Student: The target is glycine cleavage system H protein: MALRVLSQTLRARALKSATPAAWRATSQRPAGLAFFSTKYTPQHEYVTLNGKEGTIGITDFAQNSLGDVVYVDLPSVGDKFAKGDVFGAVESVKAASDVYTPAAGTVTAVNEDLAESPNLVNDEAMTGGWFIKLELDDVSDLDDLLDEAAYKEHCENEEH

The starting nanobody, numbered sequentially along its chain, is: EVQLLESGGGEVQPGGSLRLSCAASGFTVSEWLMSWYRQAPGKQREWVSTILPGGKLVYAESVKGRFTISRDNAKNTLYLQMSSLRAEDTAVYYCATRDLRERLRGGGRVEEYWGQGTLVTVKP

Backbone model:
């Protein structure tokens, strides 16, 4: 009994001192921000992961290379794709490109704004210009993709 | 069968003008995206100008203000009016088209069609 009471008293004081653990966890996270990771393909698609949902589009590098986007062909909600499948296409005033999914999954959303405003791909590539949201079958599909630093190096090499 | 035939190329002095034509068959020029490209000796092919089905005109920065793309729907012909020509405009000019309304899912691309080209030479 005495050892348990002493241990609880010391742990209670240590717990008050270790209440910083809750403070550390709270103070180490930005309030109200979601934590996203973004990965890239060498073909200039991006995927921004939130849980098992990936938001997929093309990068600023890709849209600059394409020029003014005039049409985007996108799949339907419920469509299923394997990693590396073509899921859509981008047409510009000077070029056309297939768009490949970085991961296997099922389409949960399609950006309907691109039908009326394909210029969002140019103006807001990483934000309002997204193409699809995909529920990933396995988030480990992203493990072999480029992070931001590797992607930036890839783009620098392609400019030569 | 889609066919594009460029004409109107030739030699011109700096500051001169030339009009290129692209006679089209197998489709209606107002319904498809129509473009001009060019390829100078030893260089990669570069985009020059596009006219969209709705009539919007877009130009490469290097030709803006000097070149005008247009089409004649009655003759099913695309034009490029070139003015203020410079030595760096010397190239083979190609007409090309895409049908934006046709798209193949599952790895298909919109089919591109190209003419054989017409040579423009701007002499010193």
């Amino acid at each position: 009994m005495a050892l348990r009471v002493l241990s609880q008293t010391l742990r209670a004081r240590a717990l008050k001192s270790a209440t910083p653990a809750a403070w550390r966890a709270t103070s180490q996270r930005p309030a109200g921000l979601a934590f996203f990771s973004t990965k890239y393909t060498p073909q200039h698609e991006y995927v921004t992961l939130n849980g098992k949902e990936g938001t997929i589009g093309i990068t600023d590098f890709a849209q600059n290379s394409l020029g003014d986007v005039v049409y985007v062909d996108l799949p339907s909600v419920g469509d299923k794709f394997a990693k590396g499948d073509v899921f859509g296409a981008v047409e510009s005033v000077k070029a056309a490109s297939d768009v490949y999914t970085p991961a296997a999954g099922t389409v949960t959303a399609v950006n309907e704004d691109l039908a009326e405003s394909p210029n969002l791909v140019n103006d807001e590539a990483m934000t309002g210009g997204w193409f699809i949201k995909l529920e990933l079958d396995d988030v480990s599909d992203l493990d072999d993709l480029l992070d931001e630093a590797a992607y930036k190096e890839h783009c620098e090499n392609e400019e030569h | 069968e889609v066919q594009l035939l460029e004409s109107g190329g030739g030699e011109v002095q700096p500051g001169g003008s030339l009009r290129l034509s692209c006679a089209a068959s197998g489709f209606t020029v107002s319904e498809w995206l129509m473009s001009w490209y060019r390829q100078a000796p030893g260089k990669q092919r570069e985009w020059v100008s596009t006219i969209l089905p709705g009539g919007k005109l877009v130009y490469a920065e290097s030709v803006k203000g000097r070149f005008t793309i247009s089409r004649d729907n009655a003759k099913n012909t695309l034009y490029l009016q070139m003015s203020s020509l410079r030595a760096e405009d010397t190239a083979v000019y190609y007409c090309a088209t895409r049908d934006l309304r046709e798209r193949l899912r599952g790895g298909g691309r919109v089919e591109e069609y190209w003419g054989q080209g017409t040579l423009v030479t701007v002499k010193p």

Tutor: All the structures and binding effects we discuss are computed, not measured.

Student: Is the L52T variant predicted to be a stronger or weaker binder than the starting design?

Tutor: Weaker. The binder's Leu52, in CDR2, rests against the target's Val70, and with threonine there is no reliable placement of the nanobody. A shorter, more polar side chain probably covers that hydrophobic spot less well.

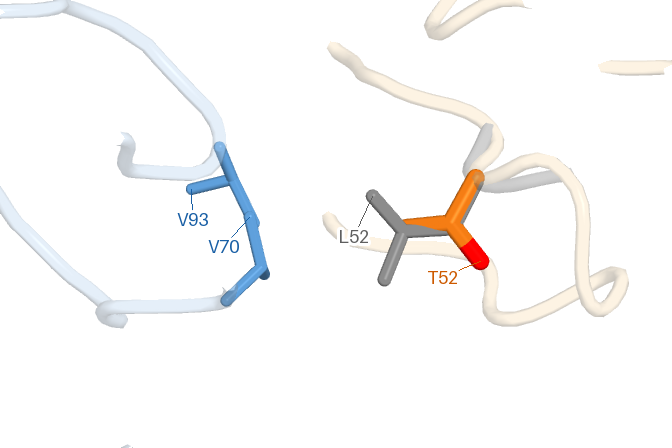
L52T overlaid on the earlier pose, with the old side chain gray, the new one orange, and target Val70 and Val93 blue. The close-ups each come from a single predicted structure, whose polar contacts are dashed; the description keeps to bonds found in a majority of the models.

Student: Do T50K and G107D together help or hurt?

Tutor: They hurt predicted binding. Thr50 in CDR2 lies against target Val93 and hydrogen-bonds to its backbone, while Gly107 in CDR3 has no stable contact. The variant's binding mode is uncertain. A long, charged lysine may not fit where threonine does, but either change could be responsible.

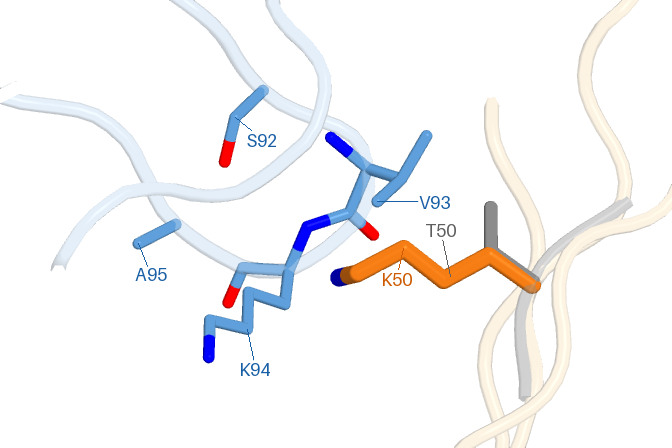
T50K overlaid on the earlier pose, near target Ser92, Val93, Lys94 and Ala95.

Student: Up, down or flat: expected binding after R98S?

Tutor: Down. Arg98 in CDR3 forms a salt bridge with target Glu91 and hydrogen-bonds to the backbone of target Ser92 and Ala95. No convincing complex emerges with serine, which has neither the charge nor the reach to do the same work.

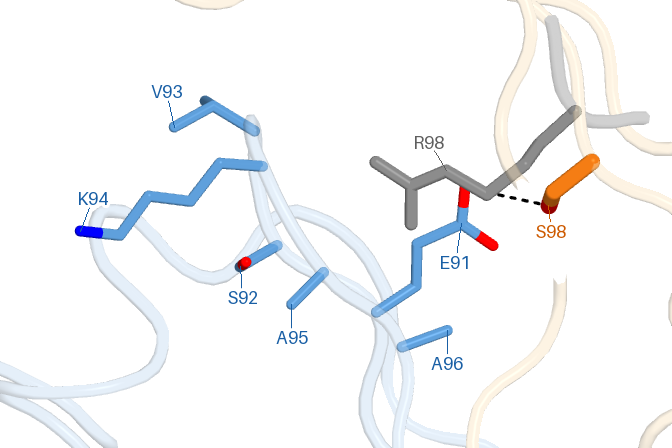
R98S beside the target stretch from Glu91 to Ala96.

Student: Suppose R98N is introduced instead. What happens to binding?

Tutor: It is predicted to weaken, and the nanobody again lacks a dependable pose. Asparagine can donate hydrogen bonds, but it is short and neutral. Both replacements suggest that this position needs length and a positive charge facing target Glu91.

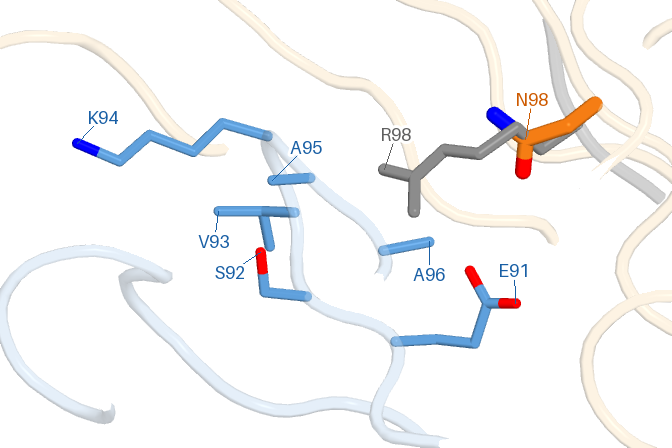
R98N overlaid on the earlier pose, with target residues Glu91 through Ala96.

Student: In what direction, if any, does V58I move binding?

Tutor: Downward, in the prediction. Val58 in CDR2 sits against target Val93. Isoleucine is just one carbon larger, yet its variant cannot be placed with confidence, so there may be little spare room here.

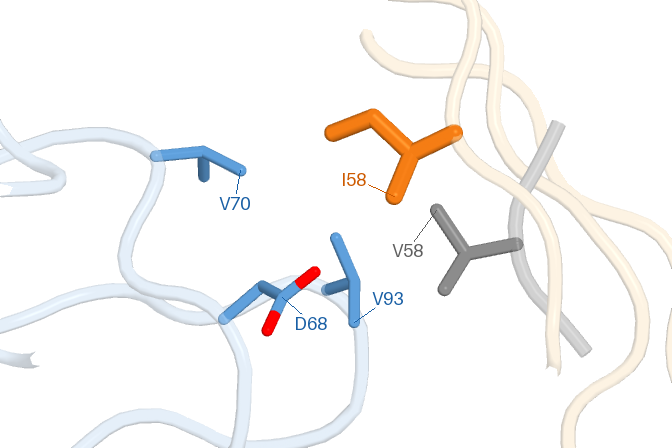
V58I with target Asp68, Val70 and Val93.

Student: Is the R109K variant modelled as stronger or weaker than the running best?

Tutor: Neither; it is about on par, so the starting design stays. Arg109 in CDR3 only grazes target Asp98, and lysine makes no lasting contact. The pose moves, and the binder's Arg98 loses its hydrogen bond to the backbone of target Ala95, apparently at little cost.

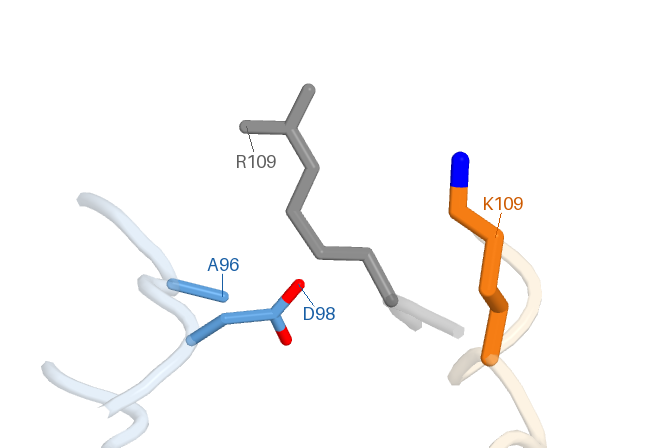
R109K with target Ala96 and Asp98.

Student: Does L33Y help or hurt?

Tutor: It is predicted to hurt. Leu33 in CDR1 brushes target Ser92 and Val93, and tyrosine leaves the complex poorly defined. Even a light contact can lie in a confined space, and the larger ring may crowd this one.

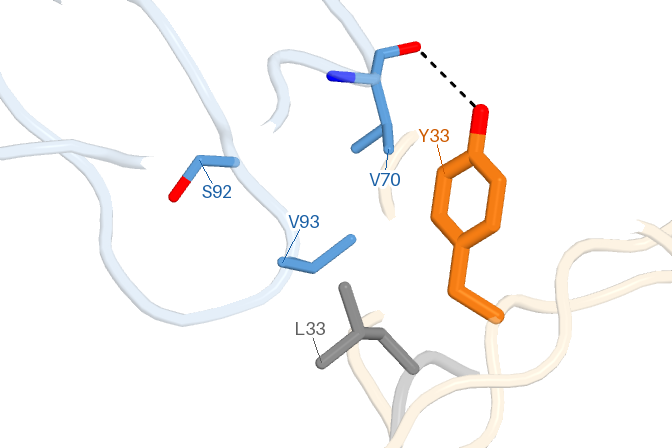
L33Y with target Val70, Ser92 and Val93.

Student: Is computed binding up, down or flat after R109Y?

Tutor: Down. The binder's arginine has just that faint contact with target Asp98, but the tyrosine variant finds no clear pose. Since lysine is tolerated, a positive charge or a flexible side chain may matter near this acidic residue.

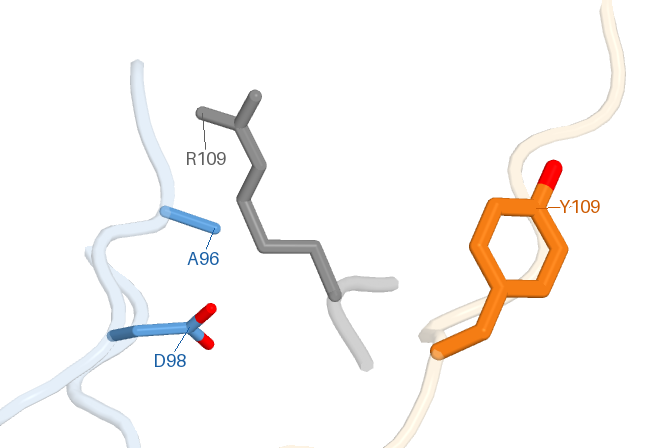
R109Y with target Ala96 and Asp98.

Student: Suppose V58A and L100V go in together. What happens?

Tutor: Predicted binding improves, and this design becomes the running best. In CDR2, Ala58 keeps valine's contact with target Val93. In CDR3, Leu100 leans on target Glu91, whereas Val100 only skims target Val70, Tyr71 and Glu91. The nanobody repositions, and its Arg109 now forms a salt bridge with target Asp98. Smaller side chains may let it settle more comfortably, though neither change can be credited alone.

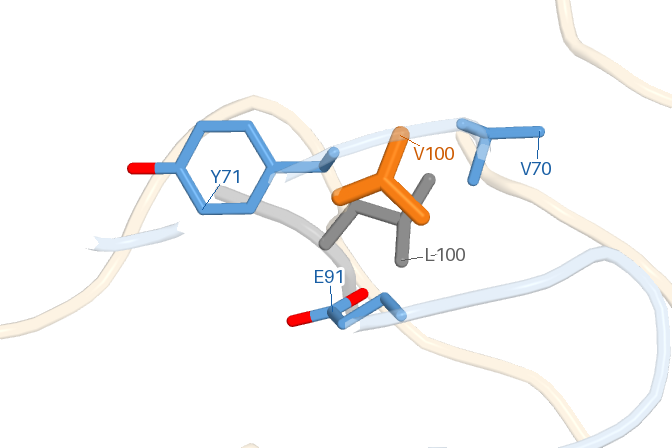
L100V with target Val70, Tyr71 and Glu91.

Student: With those two carried forward, which way, if any, do L52F and R109N move binding?

Tutor: Steeply downward, by the prediction, with no trustworthy pose. In the running best, Leu52 contacts target Val70 and Val93, and Arg109 pairs with target Asp98. Phenylalanine may be too bulky, and neutral asparagine cannot make a salt bridge. Their shares of the loss can't be separated.

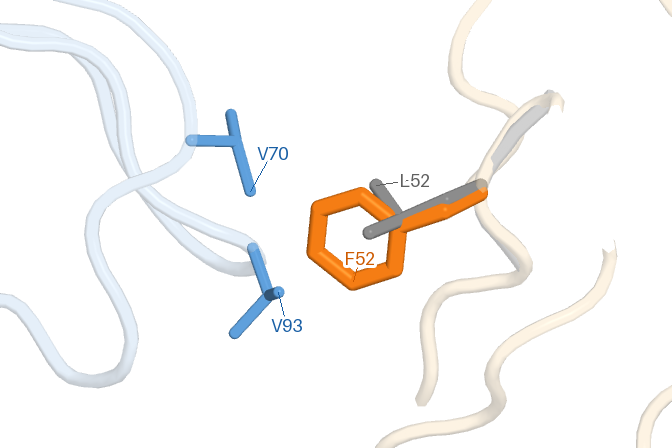
L52F overlaid on the earlier pose, near target Val70 and Val93.

Student: Is a design with L52M and R103Y stronger or weaker than the running best?

Tutor: Weaker, as modelled. The binder's Leu52 meets the two target valines, and Arg103 in CDR3 lies against target Tyr71. Methionine and tyrosine could in principle make similar contacts, but the variant's placement is unresolved, so the contacts don't explain this result.

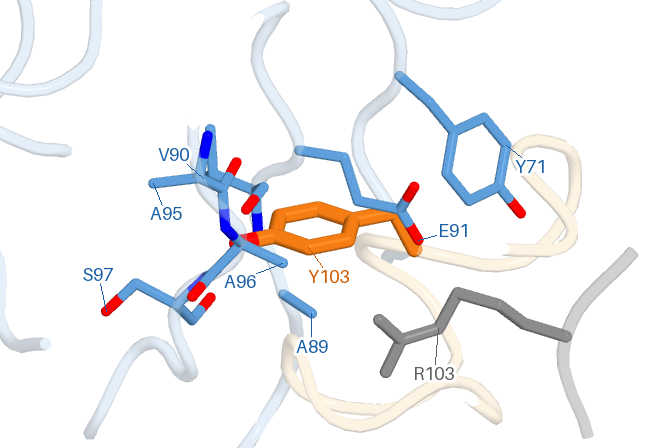
R103Y overlaid on the earlier pose, with target residues including Tyr71, Ala89 and Glu91.

Student: Does E111P help or hurt?

Tutor: It hurts predicted binding badly. Glu111 in CDR3 has no persistent contact with the target, so no lost contact accounts for it, yet the proline variant has no settled pose. Proline restricts the backbone and removes an amide hydrogen, which may distort the loop.

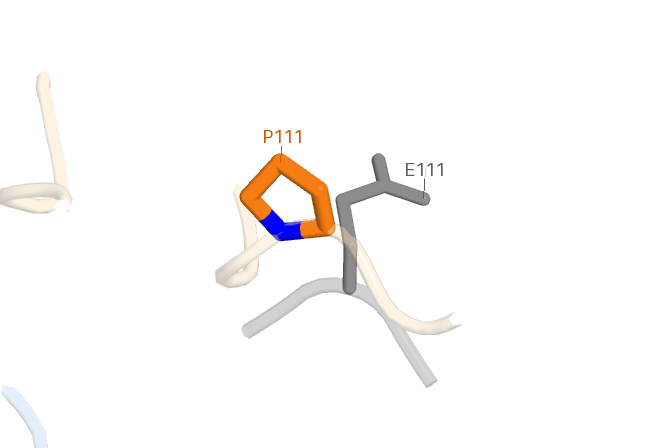
E111P, with no target residue near enough to be drawn.

Student: Up, down or flat: predicted binding after V110H?

Tutor: Up by a large margin, making this the running best. Val110 in CDR3 simply rests against target Glu91. His110 nestles against both Tyr71 and Glu91 of the target, and hydrogen-bonds to Glu91 through its side chain and its backbone. A polar ring seems well suited to an aromatic and an acidic neighbour. The pose also adjusts: the backbones of binder Leu104 and Gly106 gain hydrogen bonds to target Tyr71 and Asp73, respectively, and binder Arg103 gains one to the backbone of target Ala115.

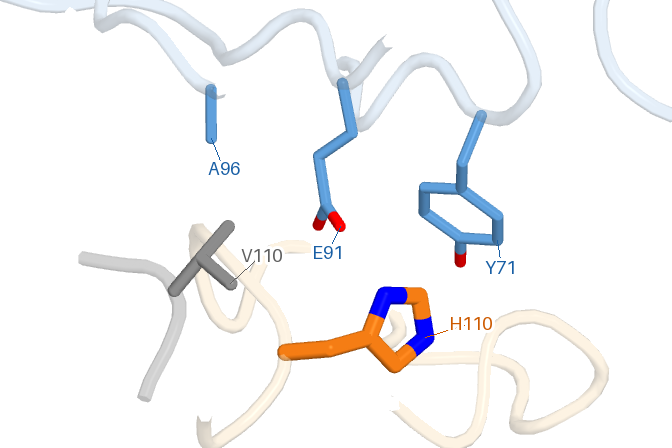
V110H with target Tyr71, Glu91 and Ala96.

Student: Suppose G107K is added to that design. What happens to binding?

Tutor: Little change is expected, and it isn't kept. The binder's Gly107 hardly meets target Asp73, whereas Lys107 hydrogen-bonds to it through its backbone, not its charged tip. The backbone of binder Arg105 also bonds to Asp73, but binder Arg103 loses its bond to target Ala115. The gains and the loss may cancel.

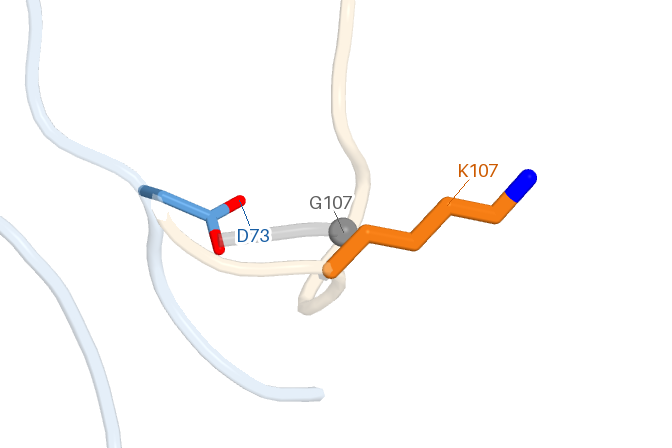
G107K with target Asp73.

Student: In what direction, if any, do E102L and H110Y move binding?

Tutor: Far downward in the prediction. Glu102 in CDR3 grazes target Tyr71, and leucine makes no stable contact. The binder's Tyr110 gives up histidine's contacts with target Tyr71 and Glu91, instead touching target Ala96 and bonding to its backbone. As the pose moves, binder Leu104 loses its hold on target Tyr71, and binder Arg103 its bond to target Ala115. Losing the histidine network is a plausible cause, but the two changes aren't separated.

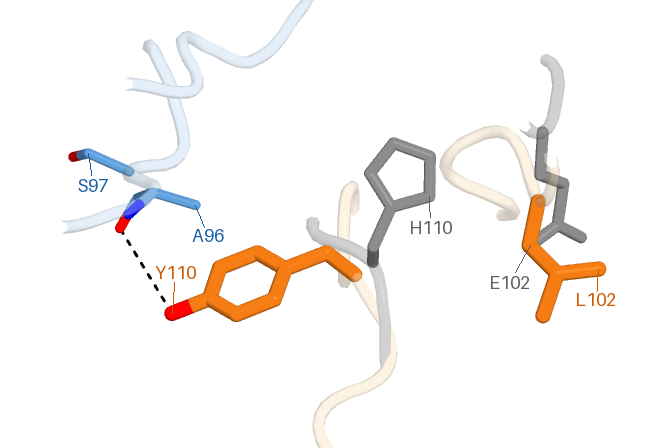
H110Y and E102L, with the old binder overlaid on the new pose, near target Ala96 and Ser97.

Student: Is the design with S35D and E102D stronger or weaker than the running best?

Tutor: It is predicted to be weaker. Binder position 35, in CDR1, still brushes target Val93, and position 102 still brushes target Tyr71. However, the binder's Trp47 and Thr50 lose their hydrogen bonds to the backbone of target Val93, and its Tyr37 loses one to that of target Lys94. New bonds from binder Arg98 to the Val93 backbone, and from the binder's Arg105 backbone to target Asp73, apparently don't compensate. A charge beside hydrophobic Val93 may be disruptive, though E102D could contribute.

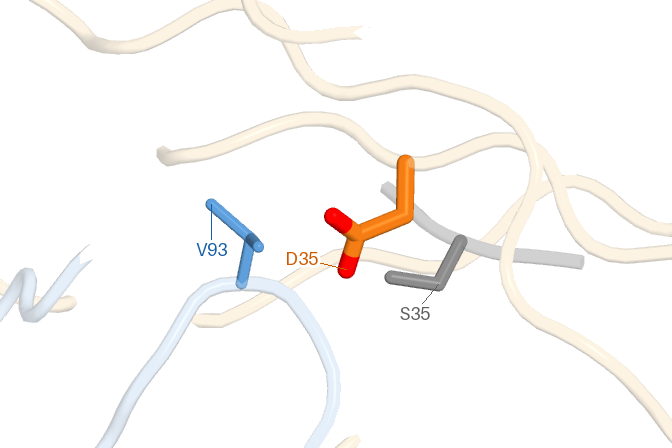
S35D with target Val93.

Student: Does K56Y help or hurt?

Tutor: It greatly hurts modelled binding. Lys56 in CDR2 forms a salt bridge with target Asp68, and with tyrosine no reliable complex appears. That suggests the charge pair is an important anchor.

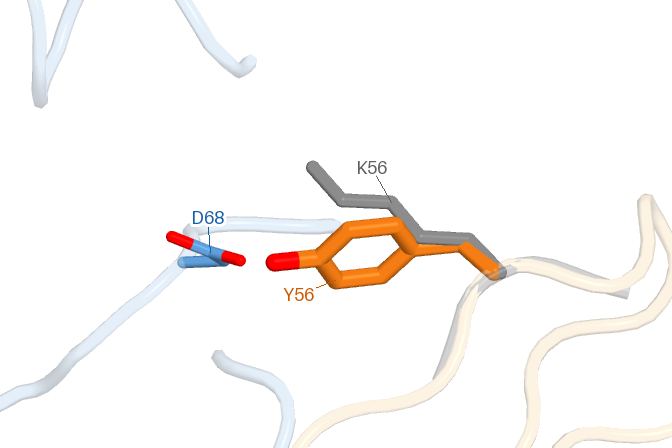
K56Y overlaid on the earlier pose, near target Asp68.

Student: Which design comes out best overall?

Tutor: The one carrying V58A, L100V and V110H. It is predicted to bind far better than the start, with a confidently modelled interface. Its sequence is: EVQLLESGGGEVQPGGSLRLSCAASGFTVSEWLMSWYRQAPGKQREWVSTILPGGKLAYAESVKGRFTISRDNAKNTLYLQMSSLRAEDTAVYYCATRDVRERLRGGGRHEEYWGQGTLVTVKP

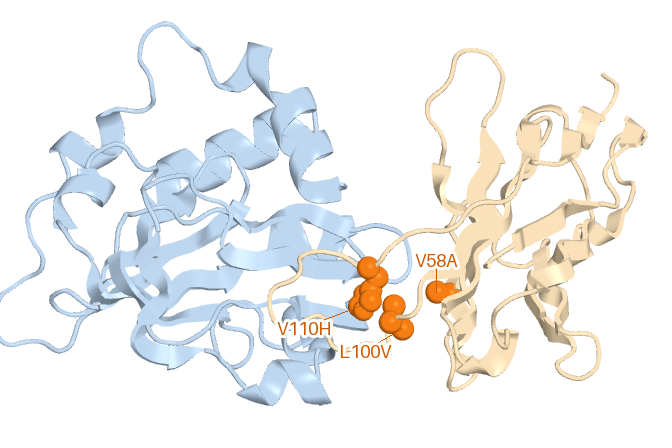
The whole final complex, with the target pale blue, the binder pale orange, and side chains that differ from the start as orange spheres.

Student: So what does this target want from a binder?

Tutor: The predictions favor long, positive side chains facing its acidic residues: binder Lys56 at target Asp68, Arg98 at Glu91, and Arg109 at Asp98. They also favor histidine at binder position 110, against target Tyr71 and Glu91, with the CDR3 backbone bonding to target Tyr71 and Asp73.

Around target Val70, they favor medium-sized hydrophobic residues, the binder's Leu33 and Leu52. The target loop containing Val93 and Lys94 is held through its backbone by Thr50 of CDR2 and the framework's Tyr37 and Trp47. The smaller Ala58 and Val100 are favored as a pair in the binder.

They argue against removing those positive charges, adding bulk at binder positions 33 or 58, replacing Leu52, or putting proline at 111. Less certainly, because the changes come in pairs, they also disfavor tyrosine at 110 and new charges at 35 or 50, beside target Val93.